Side chains at the interface of a nanobody and an Arm DNA-binding domain

The starting design is a nanobody (VHH) that sits against a helix and a neighboring strand of its target, an Arm DNA-binding domain-containing protein from Flavobacteriales.

Target sequence: MNKTFNLLFFIKKNKIRTNGTAPIYLRITIDGKAADIAAKRYIGPQKWDGKAHKALGNSQEARTLNVYLKTLEQQV

Starting nanobody: EVQLVESGGGLVQPGRSLTLSCAASGFTFTNYDMGWYRQAPGKQRELVAAIFAFGTYYADSVKGRFTISRDNAKNSIYLQMNSLRPEDTALYYCAAYGPQSDVDYWGQGTQVTVSS

Backbone model:
């Protein structure tokens, strides 16, 4: 029996805060069924790479966030 | 006023150990993930270790030698640095991560110099 397992970071643009940042979520998909957990981090949508599912660029802030997201992914 | 105060730096010989401490005040410590950064002269500041609610991160260059730990009762984090090498020489900064994915607060740093 084949089971699929996928992890994906995304932002919820419909929940942008008044300071202009959107919350980041981790989508866990097992055999086509998805659950979202909050990553407890926010980012401006203009700083998010929706195709790579991570923060854009090589600034210290982007590298630090991407380390956080990778570490969280590894704990799932 | 928010403060992050690092201590424990110094001059040590290669192969020796140091423990860095960072005492935090002026914010709700348990709401923040924490990290240690370092910057050598002429280089970019780099993340050395971080402690999140769900786990820890170590840069490849320090894995197996450095350990980050946290004591919420003392509003403090620590960096145990073993088997120190000359390339570990840097100014070490304590950092508190905000929910907007960047560092909200930085310490002033403590110098670690590893030299024979």

All structures and changes in binding described here are predicted, not measured. Residues are numbered sequentially along each chain, without an antibody numbering scheme.

The binder's CDR2 covers one end of the helix: F52 lies against target Y68 and T71, F54 against target Y68, T71, L72 and Q75, and Y57 against target V67. In the framework, L47 also meets target V67, Y37 and W106 touch target Q60, and Y37 and R45 hydrogen bond to target T64 and R63, respectively. In CDR3, Y97, S101 and D102 rest on target T64, L65 and E61, in that order. On the strand side, D33 of CDR1 forms a salt bridge with target R41.

Each trial makes a swap in the binder and is compared with the parent, meaning the best design so far.

Trial 1, F54L in CDR2, ranks worse. The phenylalanine ring spans target Y68, T71, L72 and Q75, and leucine may be too small to cover that patch. The variant cannot be placed reliably, so its own contacts are unknown.

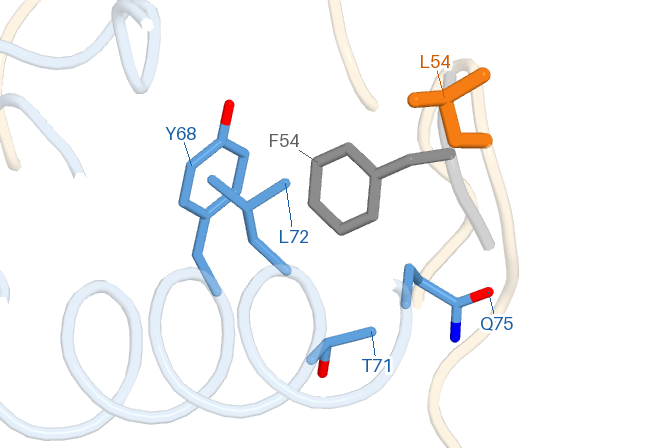
F54L laid onto the parent's pose near target Y68, T71, L72 and Q75, with the old side chain gray, the new one orange and target residues blue. In every panel, a dashed line is a polar contact in that particular model; the discussion ignores those that don't recur across predictions.

With F52L in trial 2, predicted binding is weaker. This second CDR2 ring lies against target Y68 and T71. The variant's position is uncertain, but a flat aromatic face plausibly suits the target tyrosine better than a branched side chain does.

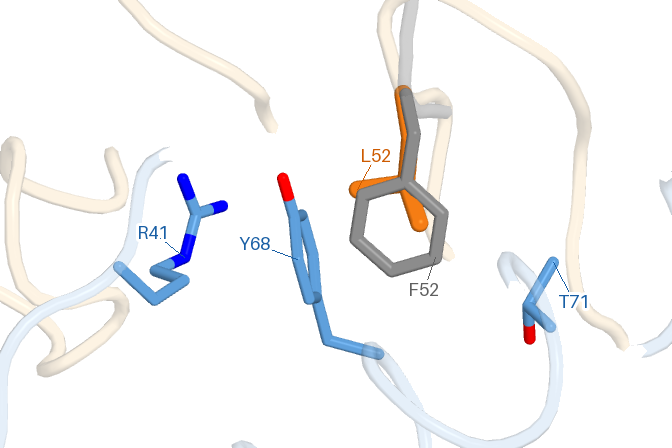
F52L laid onto the parent's pose, with target R41, Y68 and T71.

Trial 3, F54Y, is inferior by the score. Tyrosine keeps the ring and adds only a hydroxyl, which may be hard to fit or to strip of water near target L72. Without a dependable model of the complex, this remains a guess.

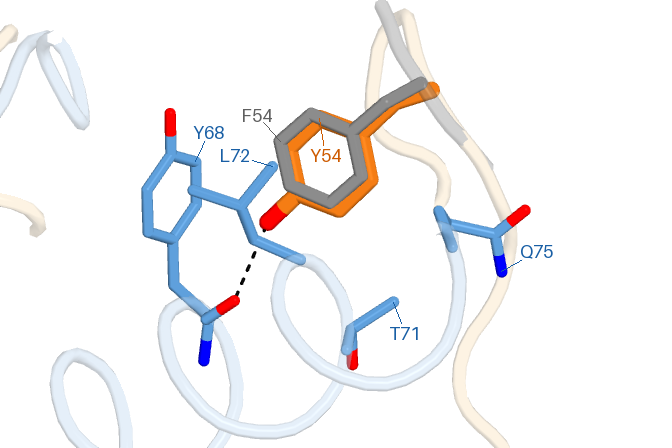
F54Y beside target Y68, T71, L72 and Q75.

Trial 4, P99T in CDR3, is predicted to stabilize the complex. Proline only grazes target K40, R41 and Y42, whereas threonine lies against Y42 and forms a main-chain hydrogen bond with it. Nearby, binder G98 gains a backbone hydrogen bond to target R41, and binder S101 bonds backbone to backbone with target Y42 and touches target I43. Proline lacks an amide hydrogen and restricts the chain, so replacing it probably frees the loop to pair with the strand. P99T is carried forward.

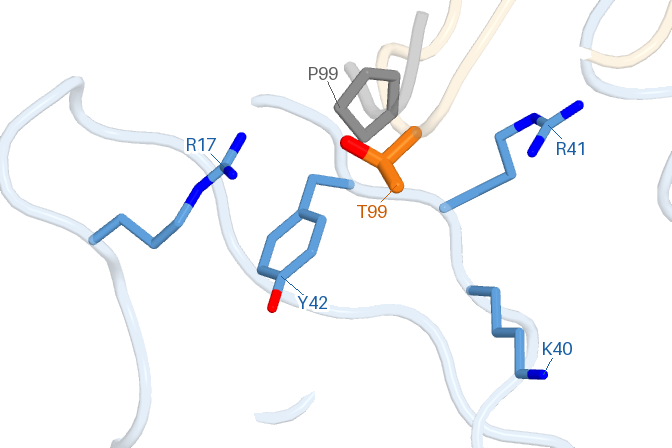
P99T with target R17, K40, R41 and Y42.

In trial 5, G55S in CDR2 ranks far worse. The glycine makes only glancing contact with target Q75, and the variant has no reliable placement, so contacts explain little. Glycine may permit a turn or a close approach that a side chain would hinder.

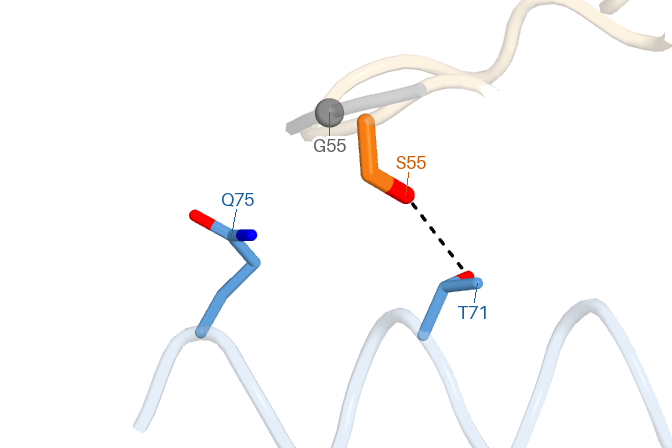
G55S near target T71 and Q75.

Trial 6, G98Q in CDR3, is predicted to bind worse. The backbone hydrogen bond to target R41 survives, but the glutamine side chain adds no contact, and binder S101 loses target I43. The extra bulk may shift the loop with nothing in return.

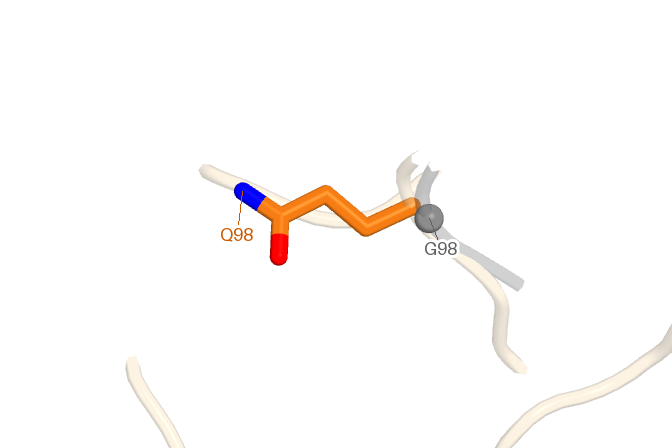
G98Q, with no target residue close enough to be drawn.

Trial 7, Y97I in CDR3, is superior by the score. In this parent the tyrosine merely brushes target R41, and isoleucine only brushes target R41 and T64. The larger changes lie further along the loop. Binder Q100 settles against target Y42, and binder S101 gains a hydrogen bond to target R41 and contact with target T64. In exchange, the backbone bonds from binder G98 and S101 disappear, as does the latter's contact with target I43. The smaller, branched residue seems to act indirectly, by reshaping CDR3. The parent now carries P99T+Y97I.

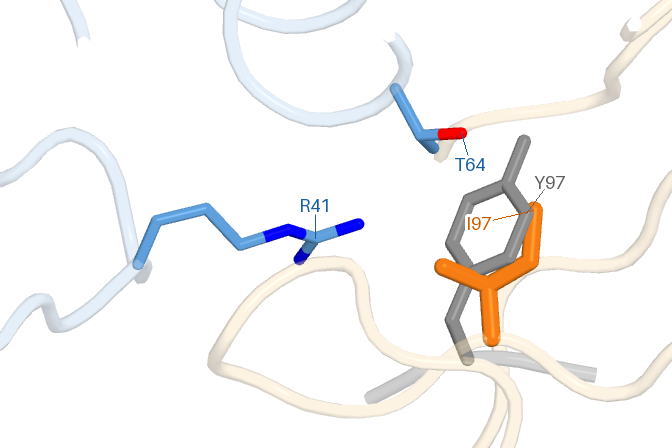
Y97I with target R41 and T64.

Trial 8 makes the swap S101D, and predicted binding is far weaker. Aspartate still touches target L65, but loses the serine's hydrogen bond to target R41 and its contact with T64. It also brings a negative charge close to target E61, a likely source of repulsion. Binder Q100 leaves target Y42, and gains elsewhere, including a hydrogen bond to target N19, do not compensate.

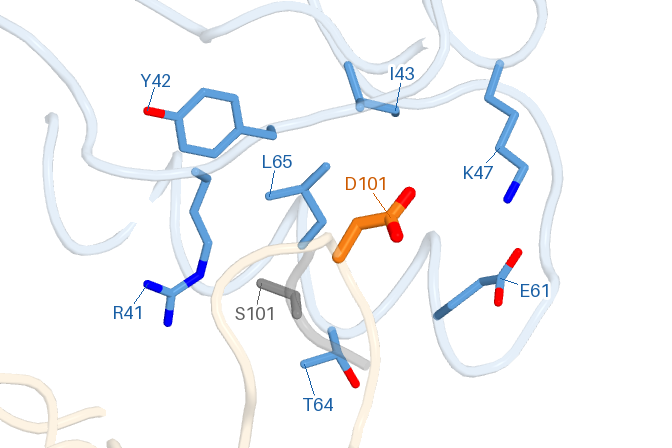
S101D among target R41, Y42, E61, T64 and L65.

Trial 9, Q100A in CDR3, ranks worse. Glutamine lies across target T21 and Y42, while alanine scarcely reaches Y42. The lost surface probably matters, and binder D102 also ends up near the like charge of target E61.

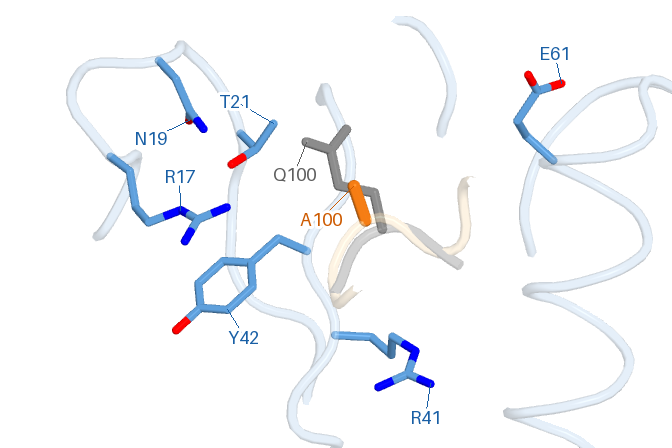
Q100A with target N19, T21, Y42 and E61.

In trial 10, F54K is predicted to destabilize the complex greatly. A flexible, charged chain replaces the ring that covers target Y68, T71, L72 and Q75. No trustworthy arrangement emerges for the variant, but burying a charge on this partly nonpolar surface is likely to be costly.

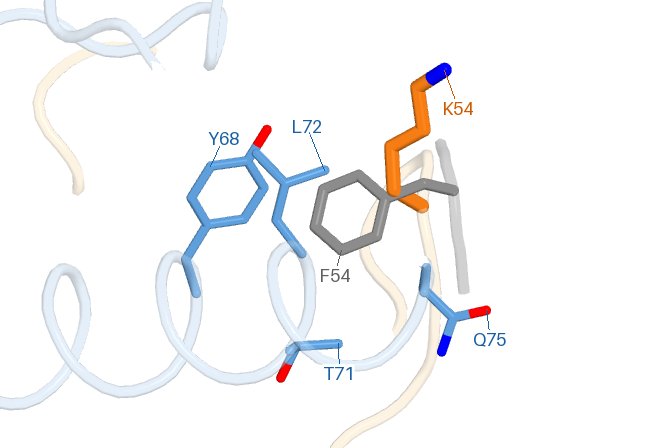
F54K beside target Y68, T71, L72 and Q75.

Trial 11, S101W, is far inferior by the score. Tryptophan reaches target I43, K47 and E61 and keeps L65, but gives up the hydrogen bond to target R41 and the contact with T64. Binder Q100 loses target Y42, and binder D102 sits near the negative target E61. The large ring appears to displace the loop, so touching more of the target brings no benefit.

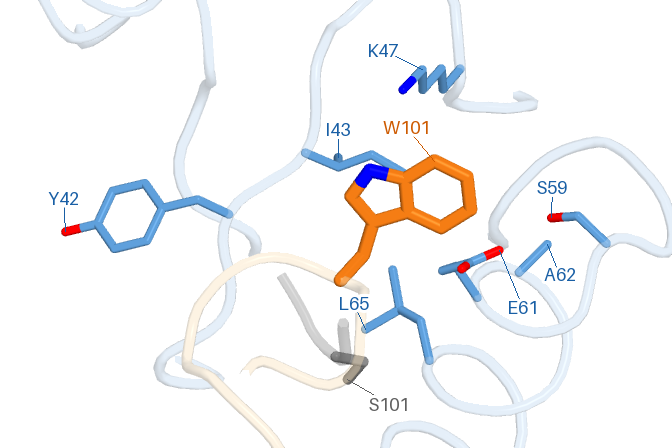
S101W among target Y42, I43, K47, E61 and L65.

Trial 12 repeats F54L, now on the P99T+Y97I parent, and it ranks far worse. Leucine holds target L72 but loses Y68, T71 and Q75, and a new contact between binder F52 and target V67 does not make up the difference. This supports the idea that the patch needs the breadth of a ring.

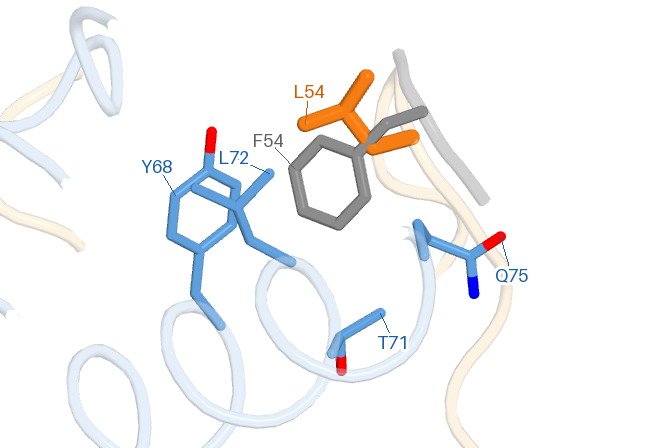
F54L with target Y68, T71, L72 and Q75.

Trial 13, A53Y in CDR2, is predicted to bind better. Alanine has no consistent partner, whereas tyrosine reaches target K40, in a loop beside the strand. An aromatic ring can lie along the hydrocarbon part of a lysine, and the swap probably helps by adding surface while the neighboring contacts stay in place. The parent becomes P99T+Y97I+A53Y.

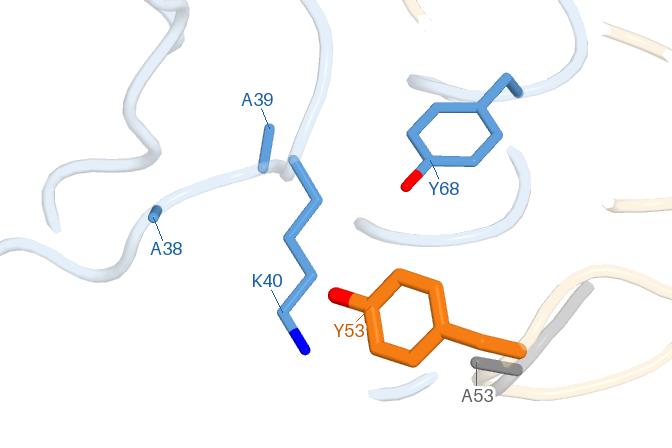
A53Y with target A38, A39, K40 and Y68.

In trial 14, Y57F in CDR2 leaves predicted binding about the same. Either ring rests on target V67, which suggests that the hydroxyl contributes little. Binder R45 gains contact with target Q60 to no evident effect, and the parent keeps its tyrosine.

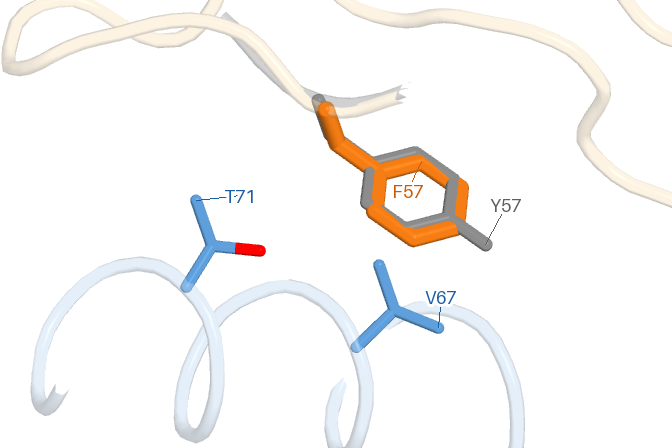
Y57F near target V67 and T71.

Trial 15, Y57W, ranks about level with the parent. The larger ring meets the same target V67 and finds no further partner, so the position seems tolerant of aromatic size. The swap is not kept.

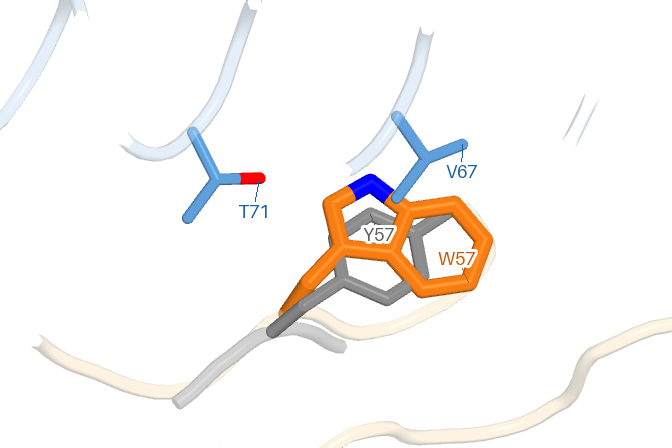
Y57W near target V67 and T71.

With D102K in trial 16, predicted binding is weaker. Both aspartate and lysine at this CDR3 position touch target E61. Reversing the charge might seem attractive beside a glutamate, but no salt bridge appears, and the contacts do not explain the decline.

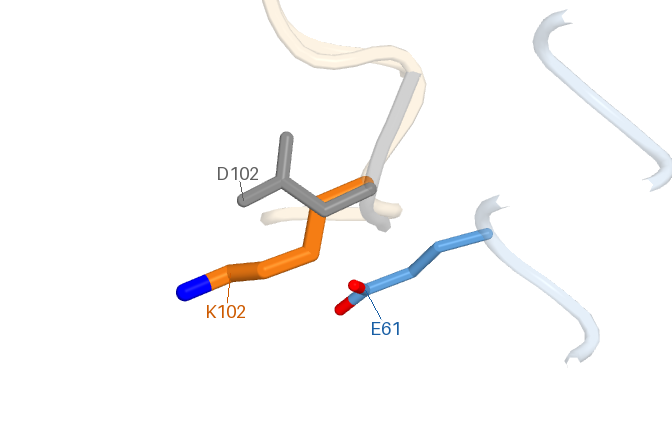
D102K beside target E61.

Trial 17, Q100W, is predicted to destabilize the complex. Tryptophan keeps the glutamine's contact with target Y42 and adds target N19 and T21, while binder L47 gains contact with target V67. However, binder S101 loses target T64, and binder D102 lies close to the like charge of target E61. These shifts in the loop may outweigh the added surface.

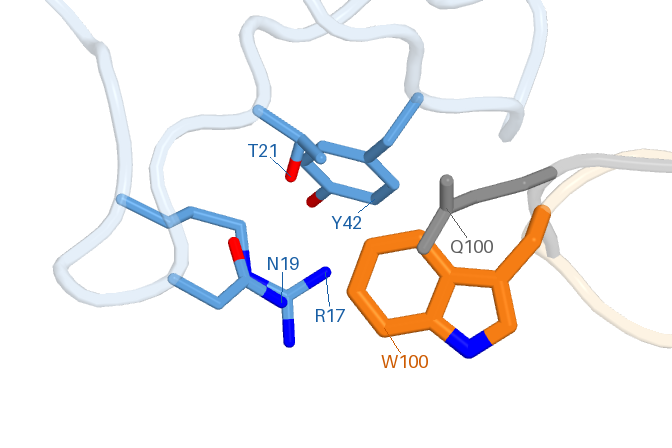
Q100W with target R17, N19, T21 and Y42.

Trial 18, S101M, is predicted to bind far worse. Methionine touches target R41, T64, L65 and Y68 but loses the serine's hydrogen bond to R41, and the charges of binder D102 and target E61 again come close. Acidic, aromatic and flexible nonpolar replacements all lose that bond, which points to a need for a small residue with a hydroxyl.

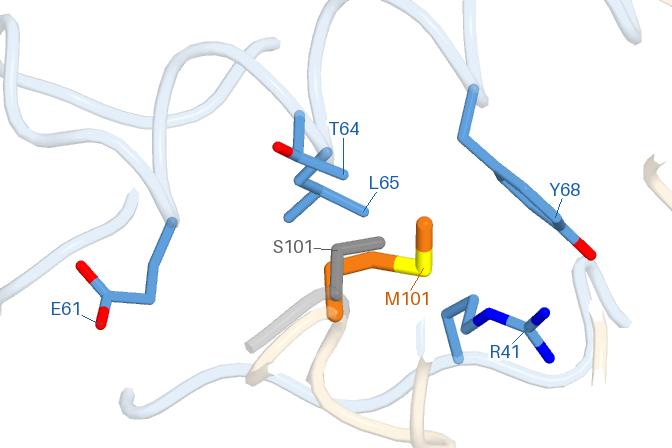
S101M among target R41, E61, T64, L65 and Y68.

In trial 19, F54R ranks far worse. Arginine retains target L72 but loses Y68, T71 and Q75. Although its tip is flat, this long, charged side chain apparently cannot stand in for a nonpolar ring.

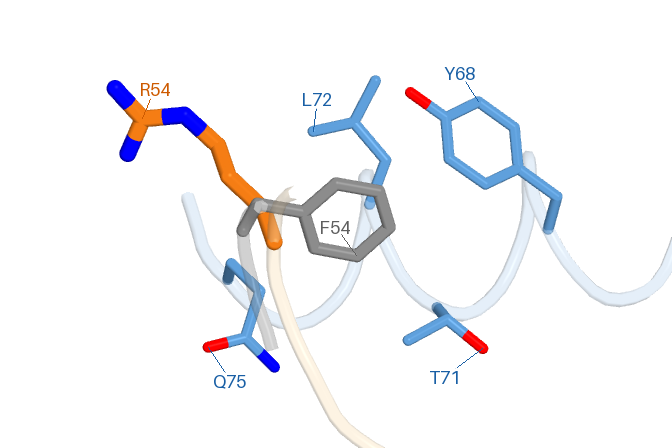
F54R beside target Y68, T71, L72 and Q75.

The best design of the series carries A53Y+Y97I+P99T. It ranks far better than the start, and its interface is predicted with confidence.

Final nanobody: EVQLVESGGGLVQPGRSLTLSCAASGFTFTNYDMGWYRQAPGKQRELVAAIFYFGTYYADSVKGRFTISRDNAKNSIYLQMNSLRPEDTALYYCAAIGTQSDVDYWGQGTQVTVSS

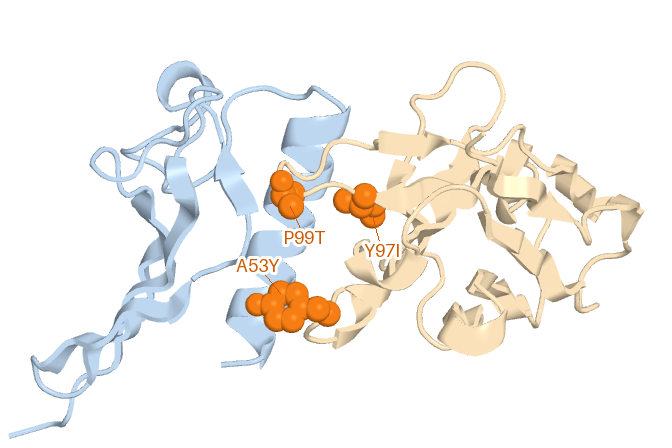
The whole final complex, with the target pale blue, the binder pale orange and the side chains changed by A53Y+Y97I+P99T as orange spheres.

Against this target, the predictions favor a binder that covers the helix with aromatic rings and meets the strand with hydrogen bonds. In CDR2, that means phenylalanine at 52 and 54 for the surface around target Y68, tyrosine at 53 to reach target K40, and glycine at 55. Tyrosine, phenylalanine and tryptophan serve about equally at binder position 57, over target V67. In CDR3, they favor isoleucine over tyrosine at 97, threonine at 99 with its backbone paired to target Y42, glutamine at 100 against that same tyrosine, and serine at 101 bonded to target R41. The salt bridge from binder D33 and the hydrogen bonds from binder Y37 and R45 appear in both the starting and final designs, though no swap tests them.

The predictions disfavor leucine in place of either CDR2 phenylalanine, a hydroxyl or positive charge at binder position 54, proline at 99, and the larger residues tried at glycines 55 and 98. They also disfavor alanine or tryptophan at 100, bulk or negative charge at 101, and lysine at 102. In this CDR3, keeping the loop's shape and hydrogen bonds appears to count for more than reaching additional target residues.